# Fitting a nanobody to a winged helix-turn-helix domain

A tyrosine sits in a loop just past the end of a helix, offering a binder both an aromatic ring to lean on and a backbone to hydrogen-bond with. It belongs to our target, a winged helix-turn-helix domain-containing protein from Anaerobutyricum. The binder is a 118-residue nanobody. Every structure and binding outcome here is computed, not measured.

Target: MEDTTKIIETIHGHPYYTNKQLAETFGVSLGTVHRRKVGIEKEQKRYGKYALISCGTNLYAYIDYDKYHKDLEDPVMRKHVPDYDPMQVAEACGYGKRVRMLK

Starting nanobody: QVQLQESGGGLVQAGGSLRLSCAASGSISRIFNMGWYRQAPGKEREFVAAIMPFGLTNYADSVKGRFTISRDNAKNTVYLQMNSLKPEDTAVYYCAVTPVSDLDRQYWGQGTQVTVSS

Here is the predicted structure of the unmutated complex.
Amino acid sequence: MEDTTKIIETIHGHPYYTNKQLAETFGVSLGTVHRRKVGIEKEQKRYGKYALISCGTNLYAYIDYDKYHKDLEDPVMRKHVPDYDPMQVAEACGYGKRVRMLK
Amino acid sequence: QVQLQESGGGLVQAGGSLRLSCAASGSISRIFNMGWYRQAPGKEREFVAAIMPFGLTNYADSVKGRFTISRDNAKNTVYLQMNSLKPEDTAVYYCAVTPVSDLDRQYWGQGTQVTVSS
């Protein structure tokens, strides 16, 4: 059983949250988290192949996708979505500038 | 609609300690990020520390090892334990929170004065 109190995994300054941690953080169902992860996987050109790992989701990718998921699904609106920049996401969250780009 | 109440500032000798507190109340949804910033006379406001749900923290290099941020999610309260204080830490310290509903928006407290004498 996954426990929401598990230590947060960090890879090159990117925090990875479990499904339960994401659901609790954002006040959404596990079903909603699953749908967002499926969407992130479909957007591999935007988020890279390491946005989803076996035990976690890149928090910055999740935040960005949760914000833009409807626009990314609409071919017209997609071209107005800003490029993904995890450094900007981290800075907006009040985390400073110690985030490295992941490929 | 969101109210941040800071406390714990004051005058302390170099090498001393202070603990700042900031409670968020009012029409606030779930809080994502909580943090502390400071502004010394004649300087721009600078980042001190931040903490996300589940305890992920970040610190300015100038305070690492001396300051510890923590939060109590049930009370919507963030703390800053400040140890080994130096005169350079003298500033007005501001609490800031970011709601889950709008991660681009911060709410700010009015600030609390910390003065470290040599």

Numbering runs sequentially along each chain, without an antibody scheme. That tyrosine is the target's Y95. Each trial modifies the running best, initially the starting nanobody, and is compared with it. Substitutions are always in the binder.

## Trial 1: F32→W/P53→T/T57→N

Problem: Could F32→W/P53→T/T57→N cost the binder some of its grip?

Solution: Yes, the predicted grip loosens. In CDR1, F32 lies against the target's largely nonpolar T25, F26, L59, I63 and C93. In CDR2, P53 touches target T25 and makes a backbone hydrogen bond to Y17, while T57 grazes target Y95. The variant cannot be placed reliably. Tryptophan may crowd the patch, or losing proline may relax CDR2, but the effects cannot be separated.

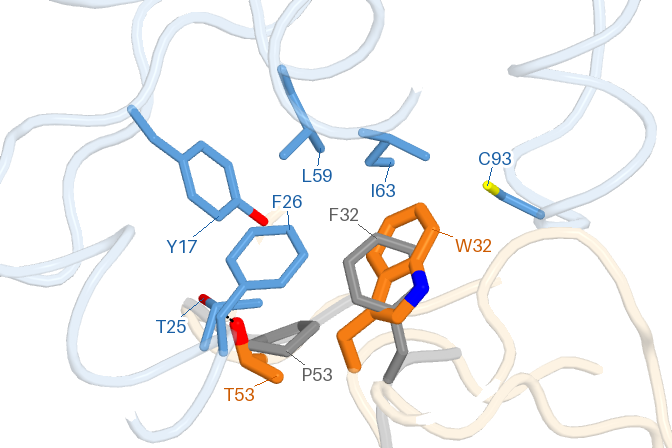
F32→W and P53→T near target Y17, T25, F26, L59, I63 and C93, with old side chains gray, new ones orange and target residues blue. Here and below, any dashes link polar atoms that lie close in one sampled model; some don't hold up in repeat predictions, and the text doesn't count them.

## Trial 2: N33→Y

Problem: Is binding enhanced by N33→Y?

Solution: No, predicted binding is essentially unaltered. In CDR1, N33 touches target C93 and hydrogen-bonds to its backbone. Tyrosine gives up that bond and rests against C93 and G94, perhaps an even trade. The running best keeps N33.

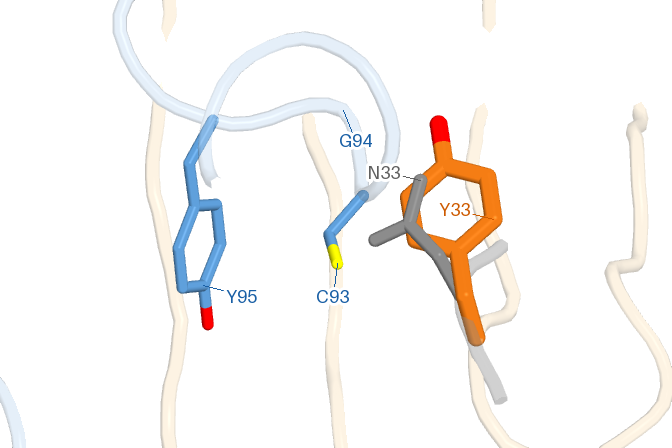
N33→Y beside target C93, G94 and Y95.

## Trial 3: V100→M

Problem: What is the verdict on V100→M: tighter, looser or the same?

Solution: Looser, by prediction. V100 in CDR3 meets the ring of target F26, and with methionine the model finds no dependable arrangement. Both side chains are hydrophobic, so length or shape may be the trouble.

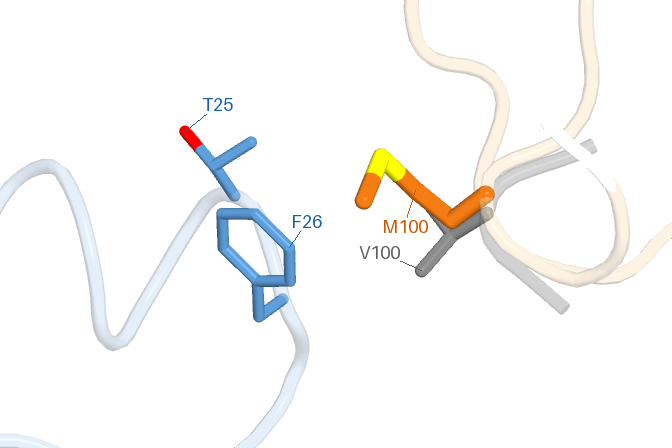
V100→M beside target T25 and F26.

## Trial 4: D104→E

Problem: How does D104→E change binding?

Solution: It leaves computed binding about as is. Both acids form a salt bridge from CDR3 to target K67, whose flexible side chain can presumably accommodate either length. D104 stays.

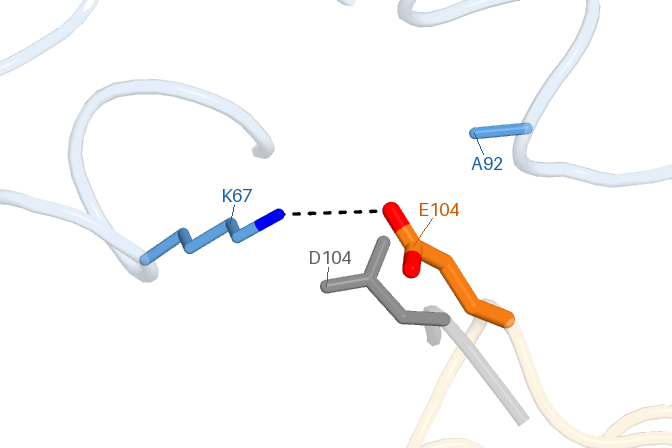
D104→E near target K67 and A92.

## Trial 5: F32→E/A50→V/L56→E

Problem: Would F32→E/A50→V/L56→E tighten or loosen the grip?

Solution: Loosen it, the model predicts. F32 covers its nonpolar patch, while in CDR2, A50 brushes target G94 and Y95, and L56 lies against target P15 and Y95, with a backbone hydrogen bond to the latter. The variant's position is uncertain. Burying charged glutamates is plausibly costly, though no single substitution can be blamed.

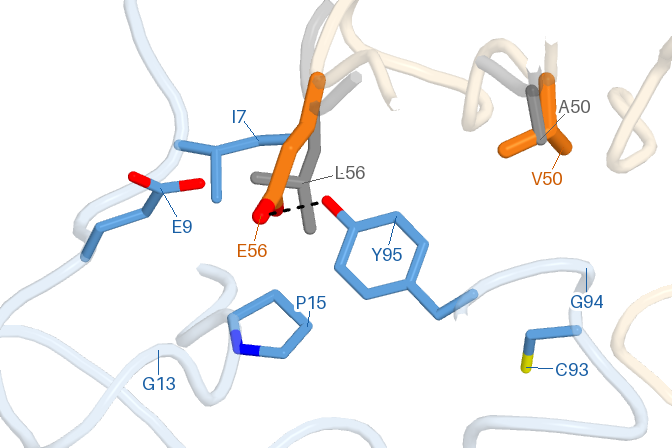
L56→E and A50→V near target P15, C93, G94 and Y95.

## Trial 6: V100→L

Problem: Could V100→L weaken the binder's hold?

Solution: Yes, the modelled hold weakens. Valine's contact with target F26 gives way to a complex too uncertain to interpret. Leucine and methionine both reach farther than valine, suggesting that this spot suits a short, compact side chain.

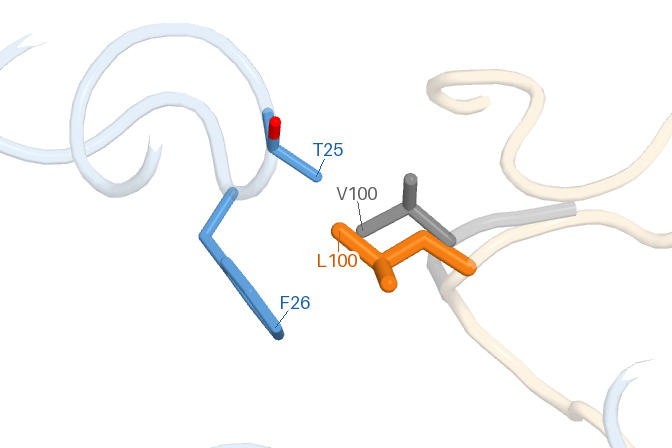
V100→L beside target T25 and F26.

## Trial 7: I51→Y

Problem: Does I51→Y enhance binding?

Solution: No, computed binding hardly moves. I51 in CDR2 only skims target Y95, and tyrosine only skims target D3. Neither seems to contribute much to the interface, and I51 remains.

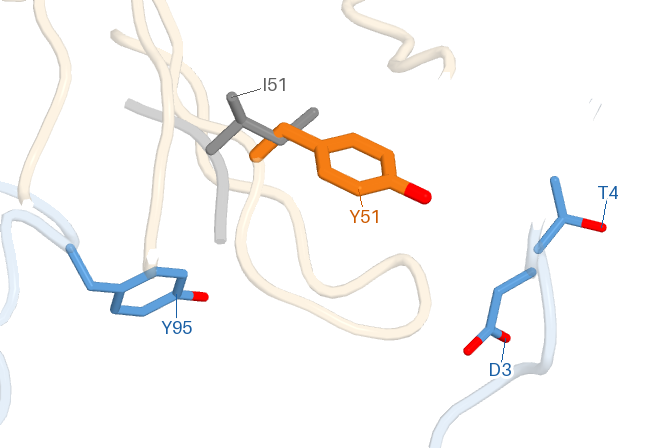
I51→Y with target D3, T4 and Y95.

## Trial 8: P53→F

Problem: Tighter, looser or the same with P53→F?

Solution: Looser, in the prediction. Proline sits against target T25 with its backbone bonded to Y17, whereas phenylalanine leaves the binder without a convincing placement. Proline restricts backbone rotation, so it may be holding CDR2 in a useful shape.

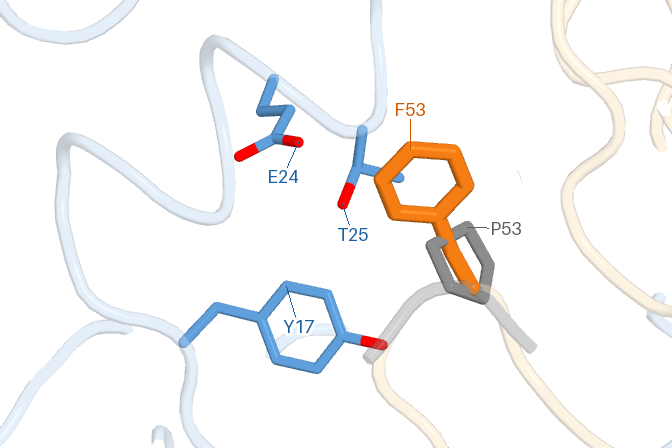
P53→F near target Y17, E24 and T25.

## Trial 9: F54→K

Problem: Briefly, what does F54→K do to binding?

Solution: It erodes predicted binding. F54 in CDR2 spreads across the target's T4, I8, Y17, Q21 and E24. Lysine might in principle pair with E24, but no trustworthy complex emerges. A thin, charged chain is probably a poor stand-in for a broad nonpolar ring.

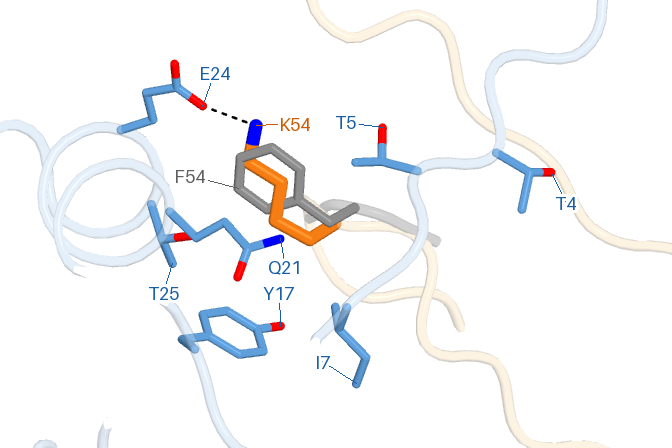
F54→K among target T4, Y17, Q21, E24 and T25.

## Trial 10: P53→L

Problem: Would P53→L firm up or slacken the grip?

Solution: Slacken it, and by a large predicted margin. Proline's contacts with target Y17 and T25 have no clear counterpart, since the model cannot settle where the variant sits. Hydrophobicity alone apparently cannot replace proline's small, rigid ring.

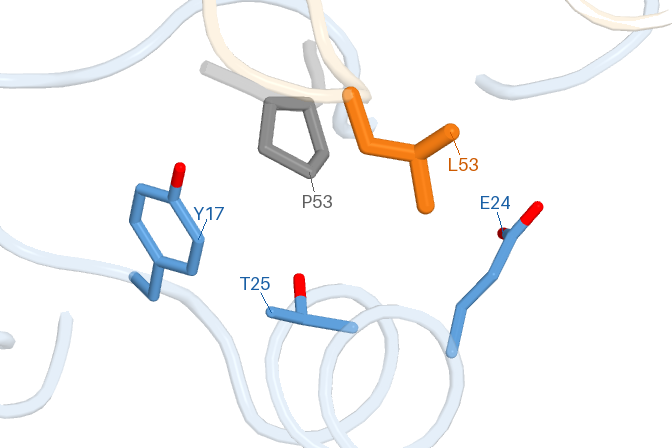
P53→L near target Y17, E24 and T25.

## Trial 11: N33→A/P99→L/Q106→R

Problem: Could N33→A/P99→L/Q106→R cost the binder some grip?

Solution: No, the predicted grip tightens greatly. Alanine drops N33's hydrogen bond to target C93 and only brushes C93 and G94. In CDR3, position 99 makes no consistent target contact as proline or leucine. Q106 has none either, but arginine reaches the backbone of target E91 with a hydrogen bond. The binder's framework D61 also gains a salt bridge to target K97.

A smaller residue 33, a more flexible CDR3 and arginine's reach could each help, but their shares are unknown. All three enter the running best.

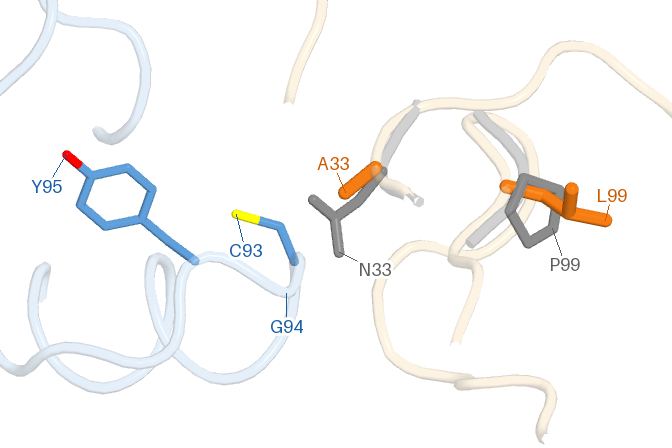
N33→A and P99→L with target C93, G94 and Y95.

## Trial 12: M52→L

Problem: Is binding enhanced by M52→L?

Solution: Yes, predicted binding is enhanced. This CDR2 position leans on target Y95 both before and after, so the contacts do not explain the gain. Leucine, being less flexible, may pay less to settle against the ring. L52 is carried forward.

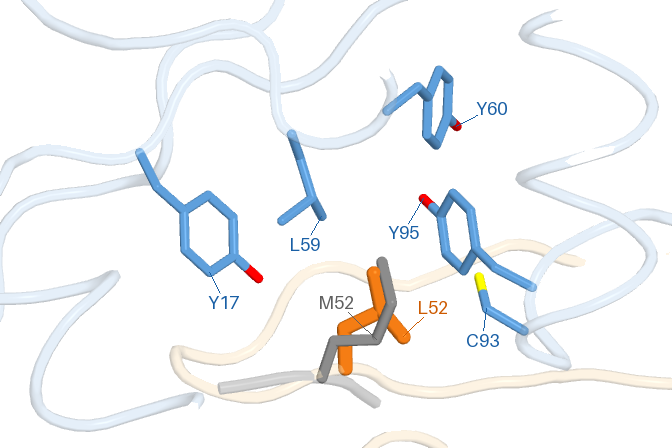
M52→L among target Y17, L59, Y60, C93 and Y95.

## Trial 13: R30→T

Problem: What is the verdict on R30→T: tighter, looser or the same?

Solution: About the same, as computed. R30 in CDR1 hydrogen-bonds to the backbone of target E24 and lies along F26 and G27, while threonine merely grazes T25. The binder's P53 and L56 also lose their packing against target T25 and Y95, respectively. These contacts appear dispensable, though the running best retains R30.

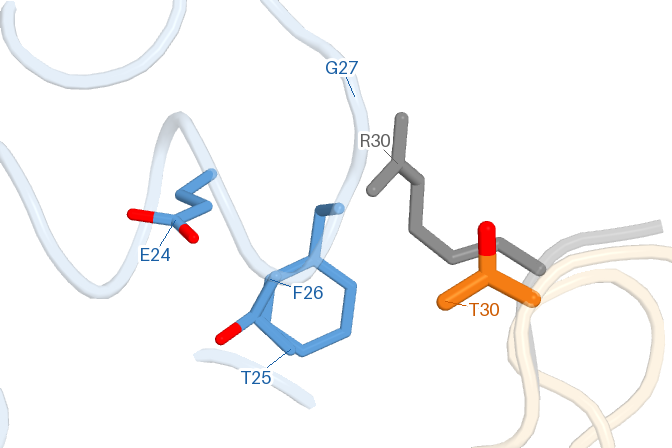
R30→T beside target E24, T25, F26 and G27.

## Trial 14: P53→T/F54→H/T57→Y

Problem: In short, how does P53→T/F54→H/T57→Y change binding?

Solution: It sharply erodes predicted binding. T53 trades proline's packing and backbone bond to target Y17 for a hydrogen bond to T25. H54 still touches target Y17, Q21 and E24 and adds hydrogen bonds to T25 and the Q21 backbone, but loses I8. Position 57 keeps its backbone bond to target Y95, while the binder's A33 loses contact with target G94.

Extra hydrogen bonds guarantee nothing, since polar groups must shed water to make them. The culprit is not isolated, although replacing P53 or F54 alone has already hurt.

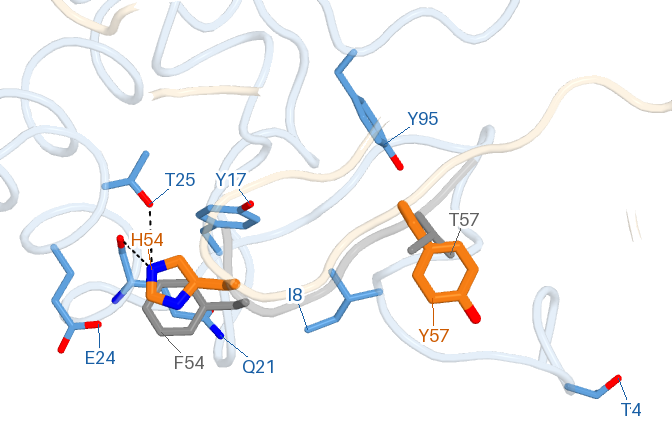
F54→H and T57→Y with target I8, Y17, Q21, E24, T25 and Y95.

## Trial 15: L56→N

Problem: Would L56→N tighten or loosen the grip?

Solution: Tighten it, according to the model. Leucine lies against target P15 and Y95. Asparagine keeps the Y95 contact and hydrogen-bonds to target Y17, so a small neutral amide seems well suited here.

Its neighbors adjust too. The binder's L52 picks up target P15, and F32 regains target L59. F54 lets go of target I8 but takes over the backbone bond to Y17 from P53, which also leaves target T25. This hints that proline matters more for loop shape than for contact. N56 joins the running best.

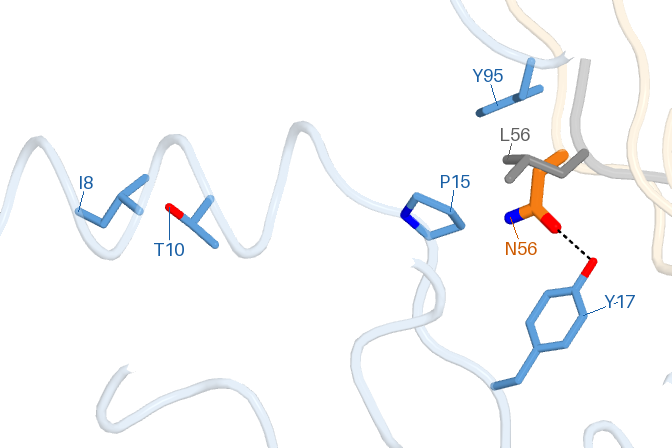
L56→N among target I8, T10, P15, Y17 and Y95.

## Trial 16: L52→F

Problem: Could L52→F cost the binder some of its hold?

Solution: Yes, the predicted hold loosens greatly. Leucine nestles against target P15 and Y95, but phenylalanine touches G94 instead. The binder's framework F47 moves from target K97 to Y95, while binder A33 and Y37 lose target G94 and V99, respectively. The ring may be too bulky for a space that takes methionine and leucine. L52 stays.

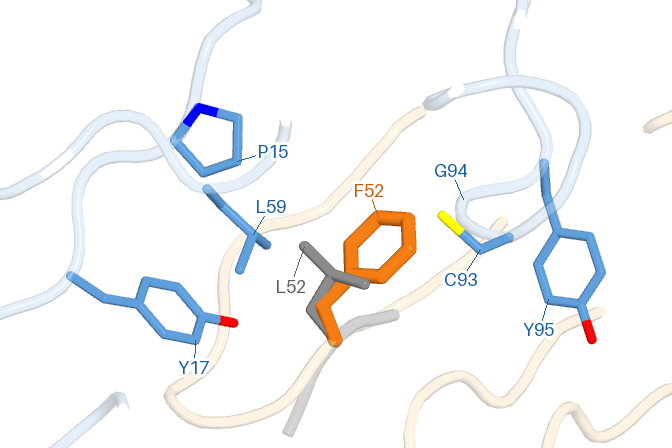
L52→F near target P15, Y17, L59, C93, G94 and Y95.

## Trial 17: A33→Q

Problem: Does A33→Q enhance binding?

Solution: No, computed binding is greatly diminished. Glutamine keeps alanine's contact with target G94 and adds a hydrogen bond to its backbone, so the contacts do not account for the loss. Tyrosine could replace asparagine here in the starting design, which argues against a simple size rule. The current interface may just leave less room. A33 stays.

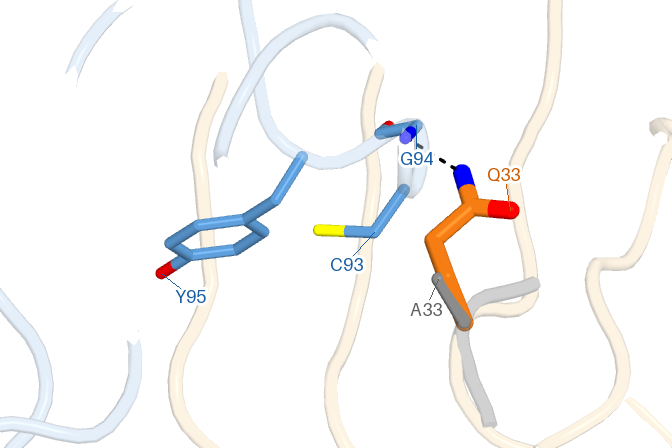
A33→Q beside target C93, G94 and Y95.

## The resulting design

The overall best comes from trial 15 and carries N33→A/M52→L/L56→N/P99→L/Q106→R. It is predicted to bind far better than the starting nanobody, with a confidently modelled interface.

Final nanobody: QVQLQESGGGLVQAGGSLRLSCAASGSISRIFAMGWYRQAPGKEREFVAAILPFGNTNYADSVKGRFTISRDNAKNTVYLQMNSLKPEDTAVYYCAVTLVSDLDRRYWGQGTQVTVSS

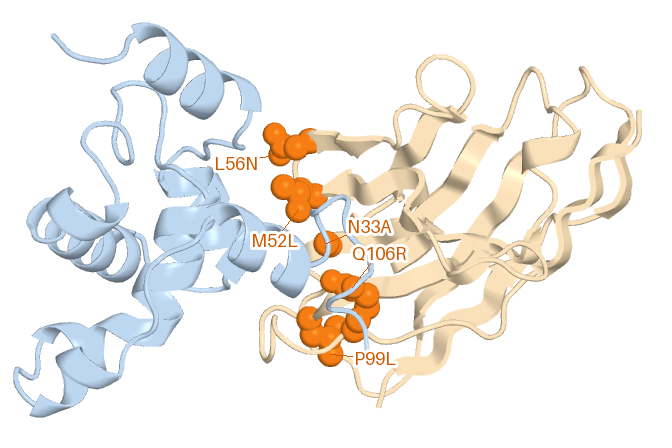
The whole final complex, with the target pale blue, the binder pale orange and side chains that differ from the start as orange spheres.

## What this target wants

The predictions favor a binder that wraps the target's Y95 loop. The binder's A50, L52, N56 and N58 surround that tyrosine, T57 and N58 hydrogen-bond to its backbone, and A33 meets target G94. Position 52 does best with leucine, and position 56 with a neutral amide that can reach target Y17.

Nearby, they favor nonpolar side chains of a particular shape: binder F32 on target T25, L59, I63 and C93, compact V100 on target F26, and F54 across target Y17, Q21 and E24, with P53 probably shaping CDR2.

CDR3 also supplies polar links, with binder T98 and R106 bonding to the backbones of target C93 and E91, and either acid at 104 pairing with target K67. The binder's framework Y37, F47 and W108 cover target K97, V99 and L102, though none is tested by substitution. Binder positions 30 and 51 look tolerant.

The predictions argue against replacing P53, lengthening V100, putting lysine at 54 or phenylalanine at 52, and swapping A33 for glutamine. An added hydrogen bond seems worthwhile only when the side chain making it also suits its surroundings.